The binder covers a mixed surface on a DUF2007 domain-containing protein from Cytophagales: a helical face bearing hydrophobic side chains and lysines, and beside it a patch of strands and loops. The binder is a nanobody of 125 residues, numbered sequentially along each chain rather than by an antibody scheme. All structures and binding outcomes here are computed, not measured.

Target sequence: MDNWQPVFKDSSPVRVEIVKAILEENDIPAVVLNKQESVYKLHGAYEVLVPKNEFLKAINIVKNEITF

Starting binder: QVQLQESGGGLVQPGGSLRLSCAASGFTFGDYDMSWVRQAPGEGREWVSYITANGDDIYYADSVKGRFTIARDNVKNTLYLLMDSLKSDDTAVYYCARDPPGGGSYPGNPGELVWGQGTQVTVSS

A model of the two together, with the target as the first chain:
Amino acid sequence: MDNWQPVFKDSSPVRVEIVKAILEENDIPAVVLNKQESVYKLHGAYEVLVPKNEFLKAINIVKNEITF
Amino acid sequence: QVQLQESGGGLVQPGGSLRLSCAASGFTFGDYDMSWVRQAPGEGREWVSYITANGDDIYYADSVKGRFTIARDNVKNTLYLLMDSLKSDDTAVYYCARDPPGGGSYPGNPGELVWGQGTQVTVSS
């Protein structure tokens, strides 16, 4: 996945899917990657990635507009 | 003790230029992504520029593309923002912010985002 950058990391699959949906509502392509490789949970096990050319727009949405 | 201190703000006419600096101390500066964030009176915060820890990737908000330039000096532990062709809409307090490595924010992890005190930029004729 060339030219994609994480904008959100979380252990909750529900929260990452909400973030992905909000980004897509704002016309920002987004994908979720599951980075768990073991039965032990780690912080930031899921990531939401966006194209690099949408990165700062996505950062502004995630950091300002999304609350859980 | 982690500290970020912005400087270089001031009053400037439209079309003018300013250079902001952010001195960092109390952490390994080169391990962190850094941002410039601005807040105008009565408005929310706006991330206007972002640079990765090693400086390889640089991002700008559409509102400042072509006018602002972010740079970092990992030897001097300093972040810069060169602002050219300033407009009245650029009037704001500008903050230097330390982001977690890898470009992500964790809304459930409030201890990771560090801000400076800010420096006022006023663009007025």
């Amino acid at each position: 996945m060339d030219n994609w950058q994480p904008v959100f990391k979380d252990s909750s699959p529900v929260r990452v899917e909400i973030v992905k949906a909000i980004l897509e509502e704002n016309d920002i392509p987004a994908v979720v990657l599951n980075k768990q490789e073991s039965v032990y949970k780690l912080h930031g096990a899921y990531e939401v990635l966006v194209p690099k050319n949408e990165f700062l727009k996505a950062i502004n949405i995630v950091k300002n507009e999304i609350t859980f | 003790q982690v500290q970020l201190q912005e400087s270089g703000g001031g009053l400037v006419q439209p079309g003018g230029s300013l250079r902001l600096s952010c001195a960092a101390s109390g952490f390994t500066f080169g391990d962190y992504d850094m941002s410039w964030v601005r807040q105008a009176p009565g408005e929310g915060r706006e991330w206007v520029s972002y640079i990765t820890a090693n400086g390889d990737d640089i991002y700008y908000a559409d509102s400042v593309k072509g006018r602002f330039t972010i740079a970092r000096d990992n030897v001097k532990n300093t972040l810069y923002l060169l602002m050219d062709s300033l407009k009245s809409d650029d009037t704001a307090v500008y903050y230097c912010a330390r982001d977690p490595p890898g470009g992500g924010s964790y809304p459930g992890n409030p201890g990771e985002l560090v801000w400076g005190q800010g420096t006022q930029v006023t663009v007025s004729s």

At the start, the binder's framework residue W47 rests against target I59 and K63, and backbone hydrogen bonds link binder R45 and W47 to target N64 and N60, respectively. In CDR2, Y50 and Y59 meet at target F55. Salt bridges join binder D57 to target K52 and binder D99 to target K63. Each step makes one change to the template, the best design so far.

## Step 1: Y50→M

Introduced into the binder, Y50→M gives a predicted affinity that is severely compromised. The CDR2 tyrosine lies against target F55, whereas the methionine variant cannot be placed with confidence. A flexible chain is probably a poor substitute for ring-against-ring packing.

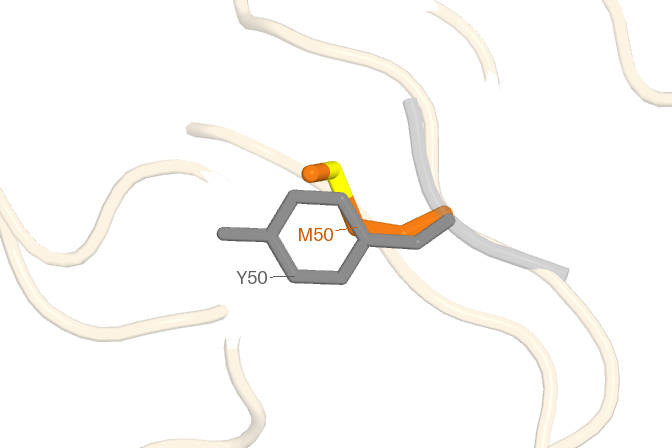
Y50→M, with the old binder laid onto the new pose, the old side chain gray and the new orange; target residues, blue in close-ups, are too distant to be drawn. Only one of the repeated predictions is pictured each time, with dashes for its possible hydrogen bonds; a bond that most other predictions lack is treated as absent in the text.

## Step 2: Y106→W

In the computational screen, Y106→W is predicted to leave binding about unchanged. This CDR3 tyrosine only grazes target K9 and D10, while tryptophan settles against target F8. The larger ring seems to fit without advantage, so the template keeps tyrosine.

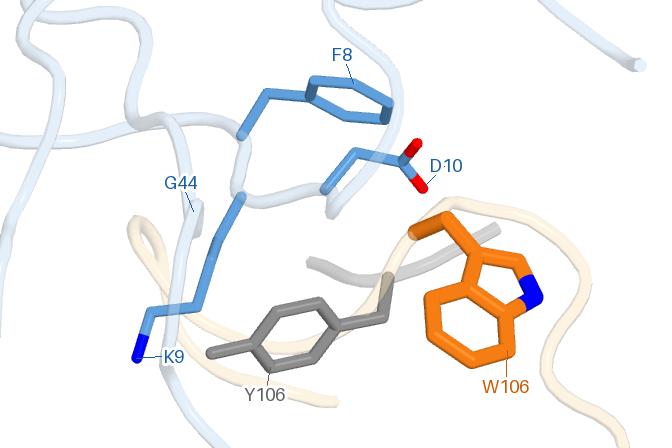
Y106→W beside target F8, K9, D10 and G44.

## Step 3: Y106→E

For the binder carrying Y106→E, the modelled association is disfavored relative to the template. Light contact with target K9 and D10 gives way to an uncertain pose. Losing the ring may be responsible, as may bringing an acid near target D10.

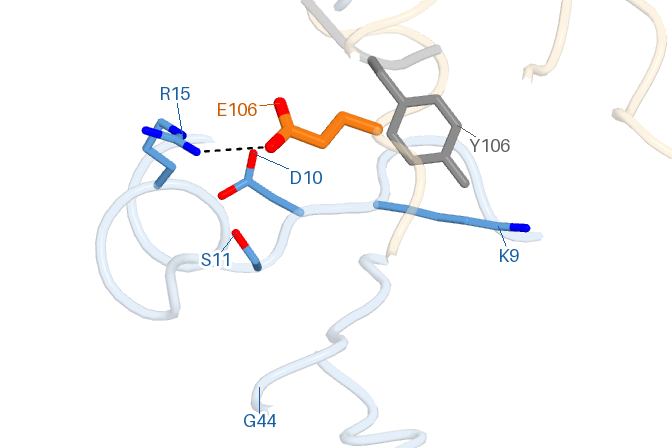
Y106→E with target K9, D10, S11, R15 and G44.

## Step 4: Y59→L

Y59→L appears detrimental to predicted binding. The tyrosine spans K52, F55 and L56 on the target helix, and with leucine no reliable pose emerges. Hydrophobicity alone apparently cannot replace a broad, flat ring.

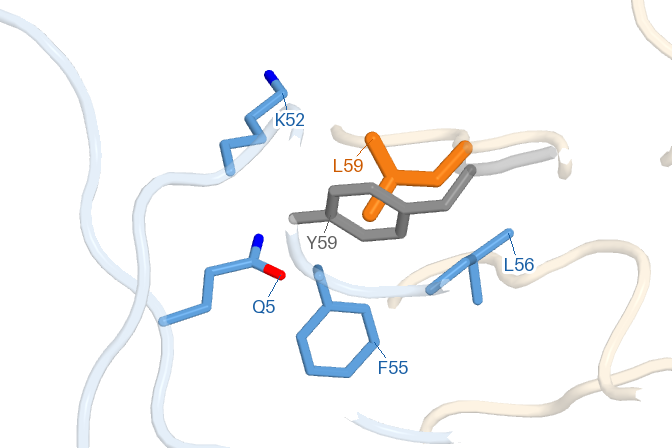
Y59→L beside target Q5, K52, F55 and L56.

## Step 5: P101→L

Introduced into CDR3, P101→L improves the predicted affinity. Proline scarcely reaches target K9, but leucine lies along P6, V7 and K9 of the target strand. Its longer, nonpolar side chain probably buries surface that proline leaves open. The change enters the template.

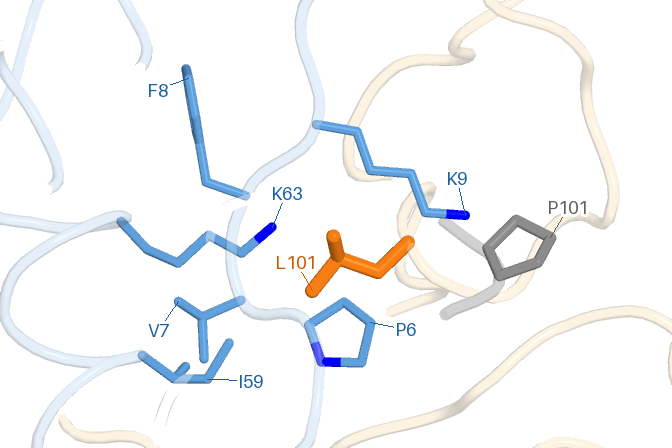
P101→L, with the old binder laid onto the new pose, among target P6, V7, F8, K9, I59 and K63.

## Step 6: Y59→S

Y59→S is predicted to weaken binding greatly. In the current template, the tyrosine hydrogen-bonds to target Q5 and presses against target Q5, K52 and F55. The serine variant has no dependable pose, suggesting that a hydroxyl on so short a side chain cannot stand in for the ring.

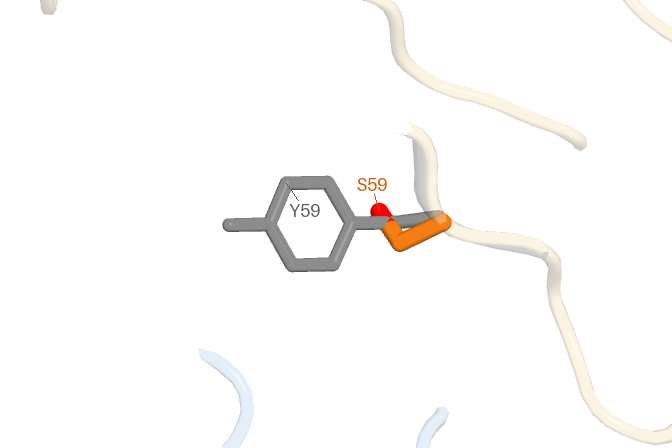
Y59→S, with the old binder laid onto the new pose and no target residue near enough to draw.

## Step 7: P100→D

For the binder carrying P100→D, the computed association is favored over the template. Proline brushes target K63, and aspartate merely brushes target K9. The new contacts arise farther along CDR3: binder S105 hydrogen-bonds to target D10 and S11, and binder P107 meets target H43. Replacing a rigid proline may let the loop settle better, and an acid may suit the nearby lysines. D100 is carried forward.

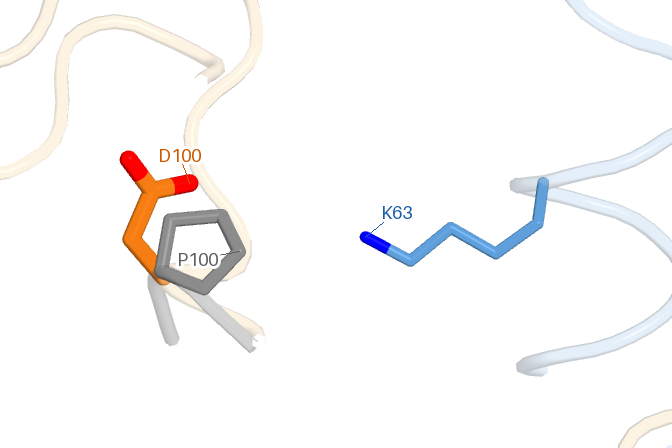
P100→D near target K63.

## Step 8: L101→D

L101→D appears detrimental to binding in the model. Leucine contacts target V7 and K9 and pairs its backbone with that of K9, whereas aspartate hardly touches that lysine. The pose shifts, and hydrogen bonds are lost from binder G103 to target K9 and R15 and from binder S105 to target D10. Nonpolar packing here probably steadies the loop.

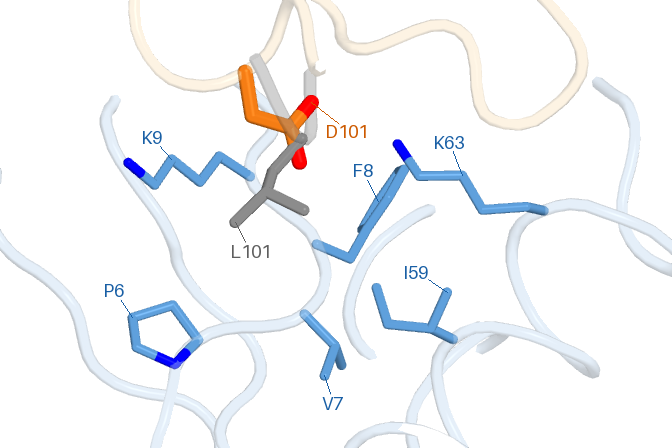
L101→D among target P6, V7, F8, K9, I59 and K63.

## Step 9: L101→E

Placed in the template, L101→E lowers the predicted affinity. Leucine's packing gives way to glancing contact with target F8 and K9, the pose shifts again, and binder G103 and S105 lose the same bonds. Extra length does not seem to make an acid suitable, even beside a lysine.

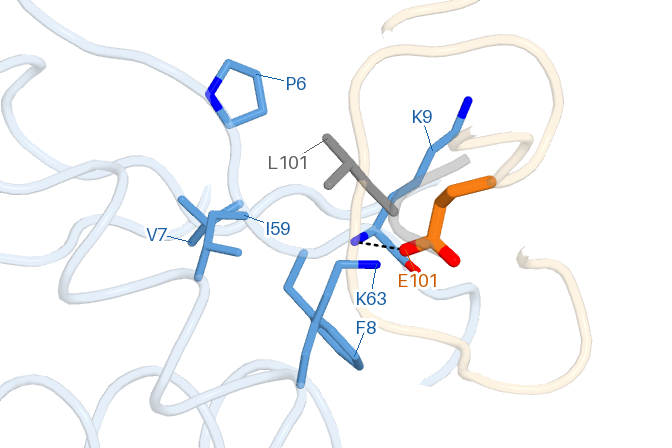
L101→E among target P6, V7, F8, K9, I59 and K63.

## Step 10: L113→M

In the screen, L113→M is predicted to strengthen binding greatly. This CDR3 leucine has no steady target contact, and methionine only skims target K63. Elsewhere, binder D100 gains a backbone hydrogen bond to target K63, and binder Y106 a hydrogen bond to target E47. A hydrogen bond from binder R45 to target N64 disappears, as does the packing of binder P107 against target H43. The benefit may come indirectly from loop shape, although these contacts do not explain its size. M113 joins the template.

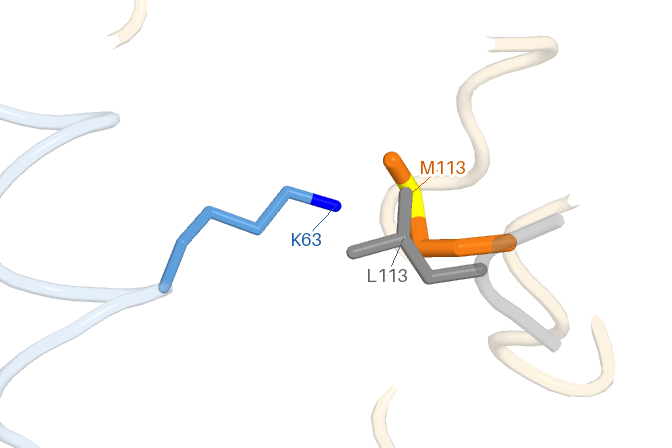
L113→M near target K63.

## Step 11: Y59→Q

With Y59→Q, the predicted association is strongly disfavored relative to the template. Tyrosine covers target Q5, K52, F55 and L56 and hydrogen-bonds to Q5; glutamine leaves the pose uncertain. An amide can also form hydrogen bonds, so the missing ring is the likelier cause.

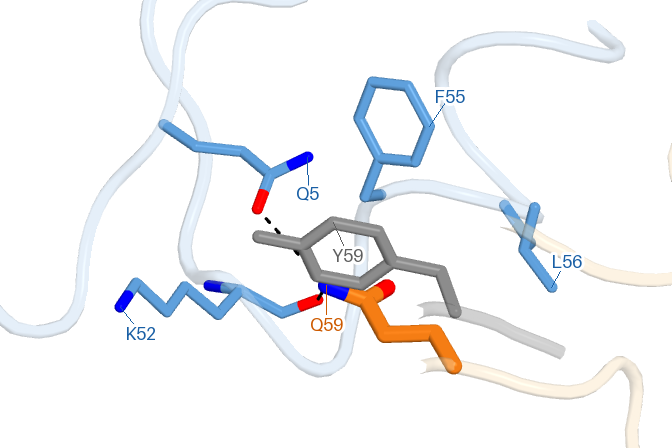
Y59→Q beside target Q5, K52, F55 and L56.

## Step 12: G102→I

G102→I appears highly detrimental to computed binding. Both residues only graze target K9. Binder S105 gains a backbone hydrogen bond to target D10, but those from binder D100 to target K63 and binder G103 to target R15 vanish. A branched side chain may exclude a CDR3 shape that glycine allows.

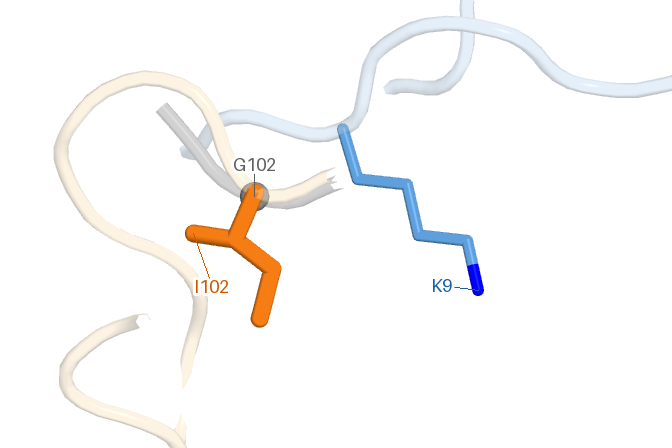
G102→I near target K9.

## Step 13: Y106→R

Introduced into the binder, Y106→R compromises the predicted affinity. The tyrosine by now rests against target K9, D10 and A45 and hydrogen-bonds to target E47. Arginine holds no lasting contact, despite the neighboring acids, and binder S105 loses a hydrogen bond to target S11. The site seems to prefer a ring to either charge.

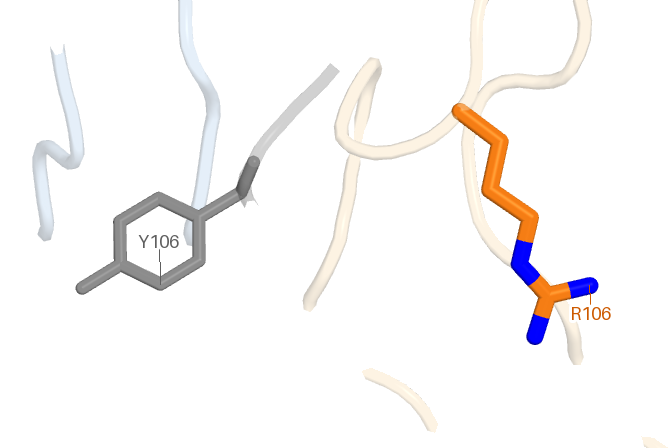
Y106→R, with the old binder laid onto the new pose and no target residue near enough to draw.

## Step 14: Y59→F

Y59→F is predicted to leave binding essentially unchanged. Phenylalanine gives up the hydrogen bond to target Q5 but still covers target Q5, K52, F55 and L56. Set beside the leucine, serine and glutamine variants, this suggests that the ring matters and the hydroxyl is dispensable. The template retains tyrosine.

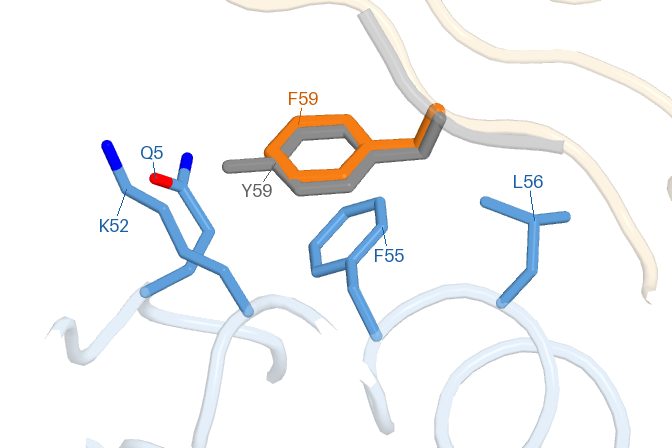
Y59→F beside target Q5, K52, F55 and L56.

## Step 15: Y50→L

For the binder carrying Y50→L, the modelled association is heavily disfavored. Leucine, like tyrosine, contacts target F55, yet CDR3 loosens: binder L101 leaves target P6, and binder D100 and G103 lose backbone hydrogen bonds to target K63 and R15. As with methionine, an aliphatic chain may fail to seat the binder as the ring does.

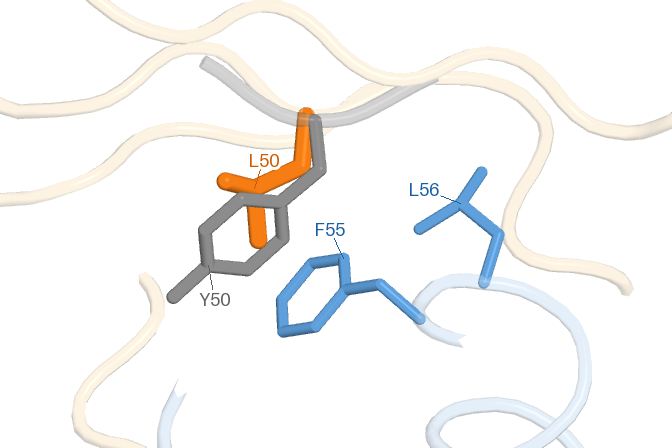
Y50→L beside target F55 and L56.

## Step 16: M113→D

M113→D appears detrimental to predicted binding. Methionine's faint contact with target K63 becomes a salt bridge, so the contacts alone do not explain the result. That lysine already pairs with binder D99, and a second acid may not repay the cost of shedding water.

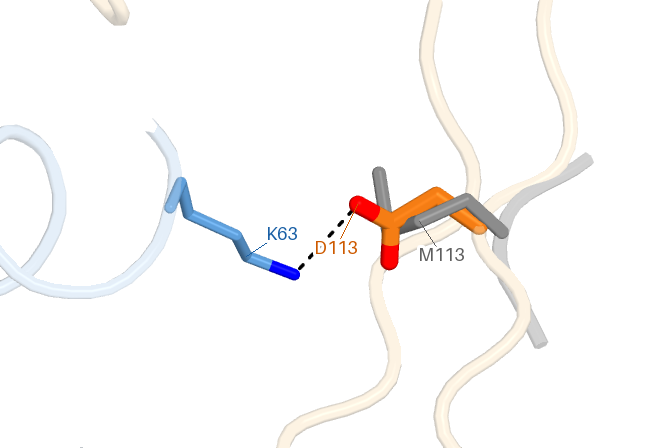
M113→D near target K63.

## Step 17: G103→S

Introduced into CDR3, G103→S roughly conserves the predicted affinity. Glycine makes backbone hydrogen bonds with target K9 and R15. Serine keeps the first, contacts target F8 and D10, and adds hydrogen bonds to target D10 and the K9 backbone, while binder S105 now bonds to target R15. These gains may only offset the loss of glycine's freedom and its R15 bond. Glycine stays.

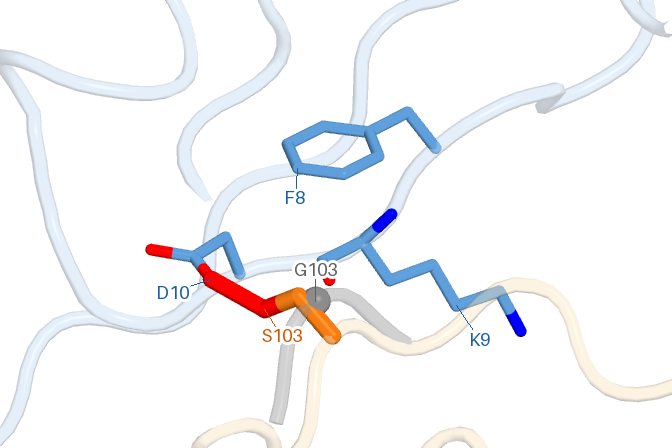
G103→S beside target F8, K9 and D10.

## Step 18: G104→R

In the screen, G104→R is predicted to weaken binding sharply. Glycine lightly touches target D10, and arginine merely skims target D10 and R15. Binder M113 closes on target K63, but binder G103 loses its backbone hydrogen bond to target R15. Added bulk may distort the loop, and the two arginines may repel.

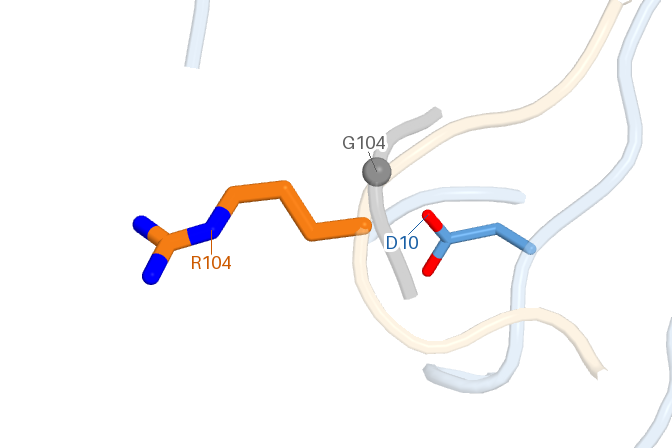
G104→R near target D10.

## Step 19: P107→A

With P107→A, the computed association is strongly disfavored relative to the template. Proline just reaches target G44, and alanine makes no steady contact. Although binder L101 gains packing against target F8, binder Y106 loses its hold on target K9 and E47, and binder S105 loses a hydrogen bond to target S11. This proline probably braces its CDR3 neighbors.

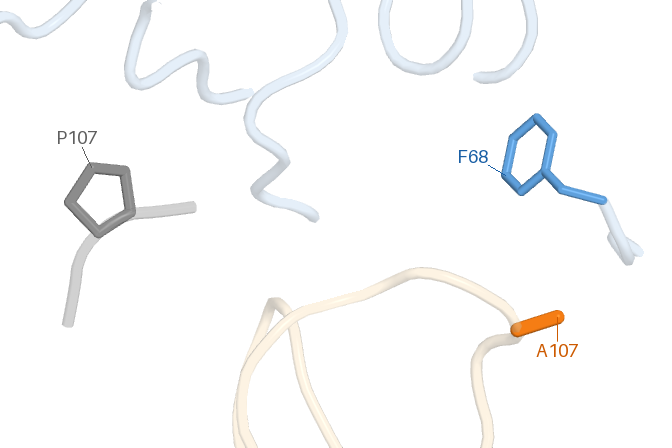
P107→A, with the old binder laid onto the new pose and target F68 drawn.

## The final design and its interface

The best design overall carries P100→D, P101→L and L113→M. It is predicted to bind far better than the start, and its interface is modelled with confidence.

Final binder: QVQLQESGGGLVQPGGSLRLSCAASGFTFGDYDMSWVRQAPGEGREWVSYITANGDDIYYADSVKGRFTIARDNVKNTLYLLMDSLKSDDTAVYYCARDDLGGGSYPGNPGEMVWGQGTQVTVSS

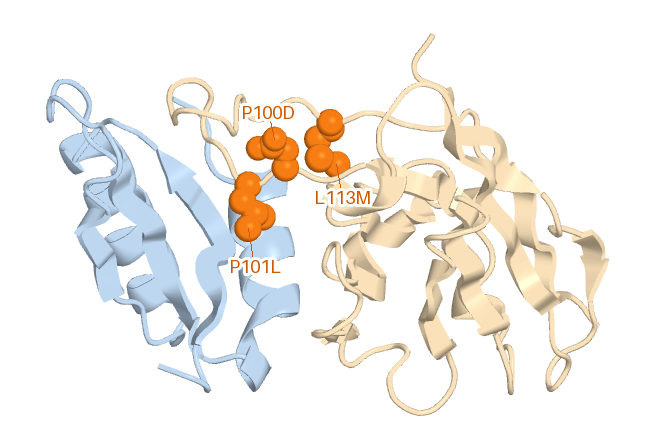
The whole final complex, with the target pale blue, the binder pale orange and the side chains that differ from the start as orange spheres.

On the target's helical face, the predictions favor aromatic rings at binder positions 50 and 59, around target F55. Tyrosine suits both, and phenylalanine also serves at 59. Binder R45, W47, D57 and D99 supply the surrounding packing, hydrogen bonds and salt bridges, though no step tests them.

Along the target's strands and loops, the predictions favor nonpolar leucine at binder position 101 and an aromatic ring at 106, with binder G103 and S105 providing hydrogen bonds; serine is tolerated at 103. They also favor binder residues that seem to shape CDR3 while making little side-chain contact: aspartate at 100, glycine at 102 and 104, proline at 107 and methionine at 113.

The changes to avoid in the binder, by these predictions, are nonaromatic replacements at 50 and 59, acids at 101 and 113, either charge at 106, bulky side chains at 102 and 104, and loss of the proline at 107.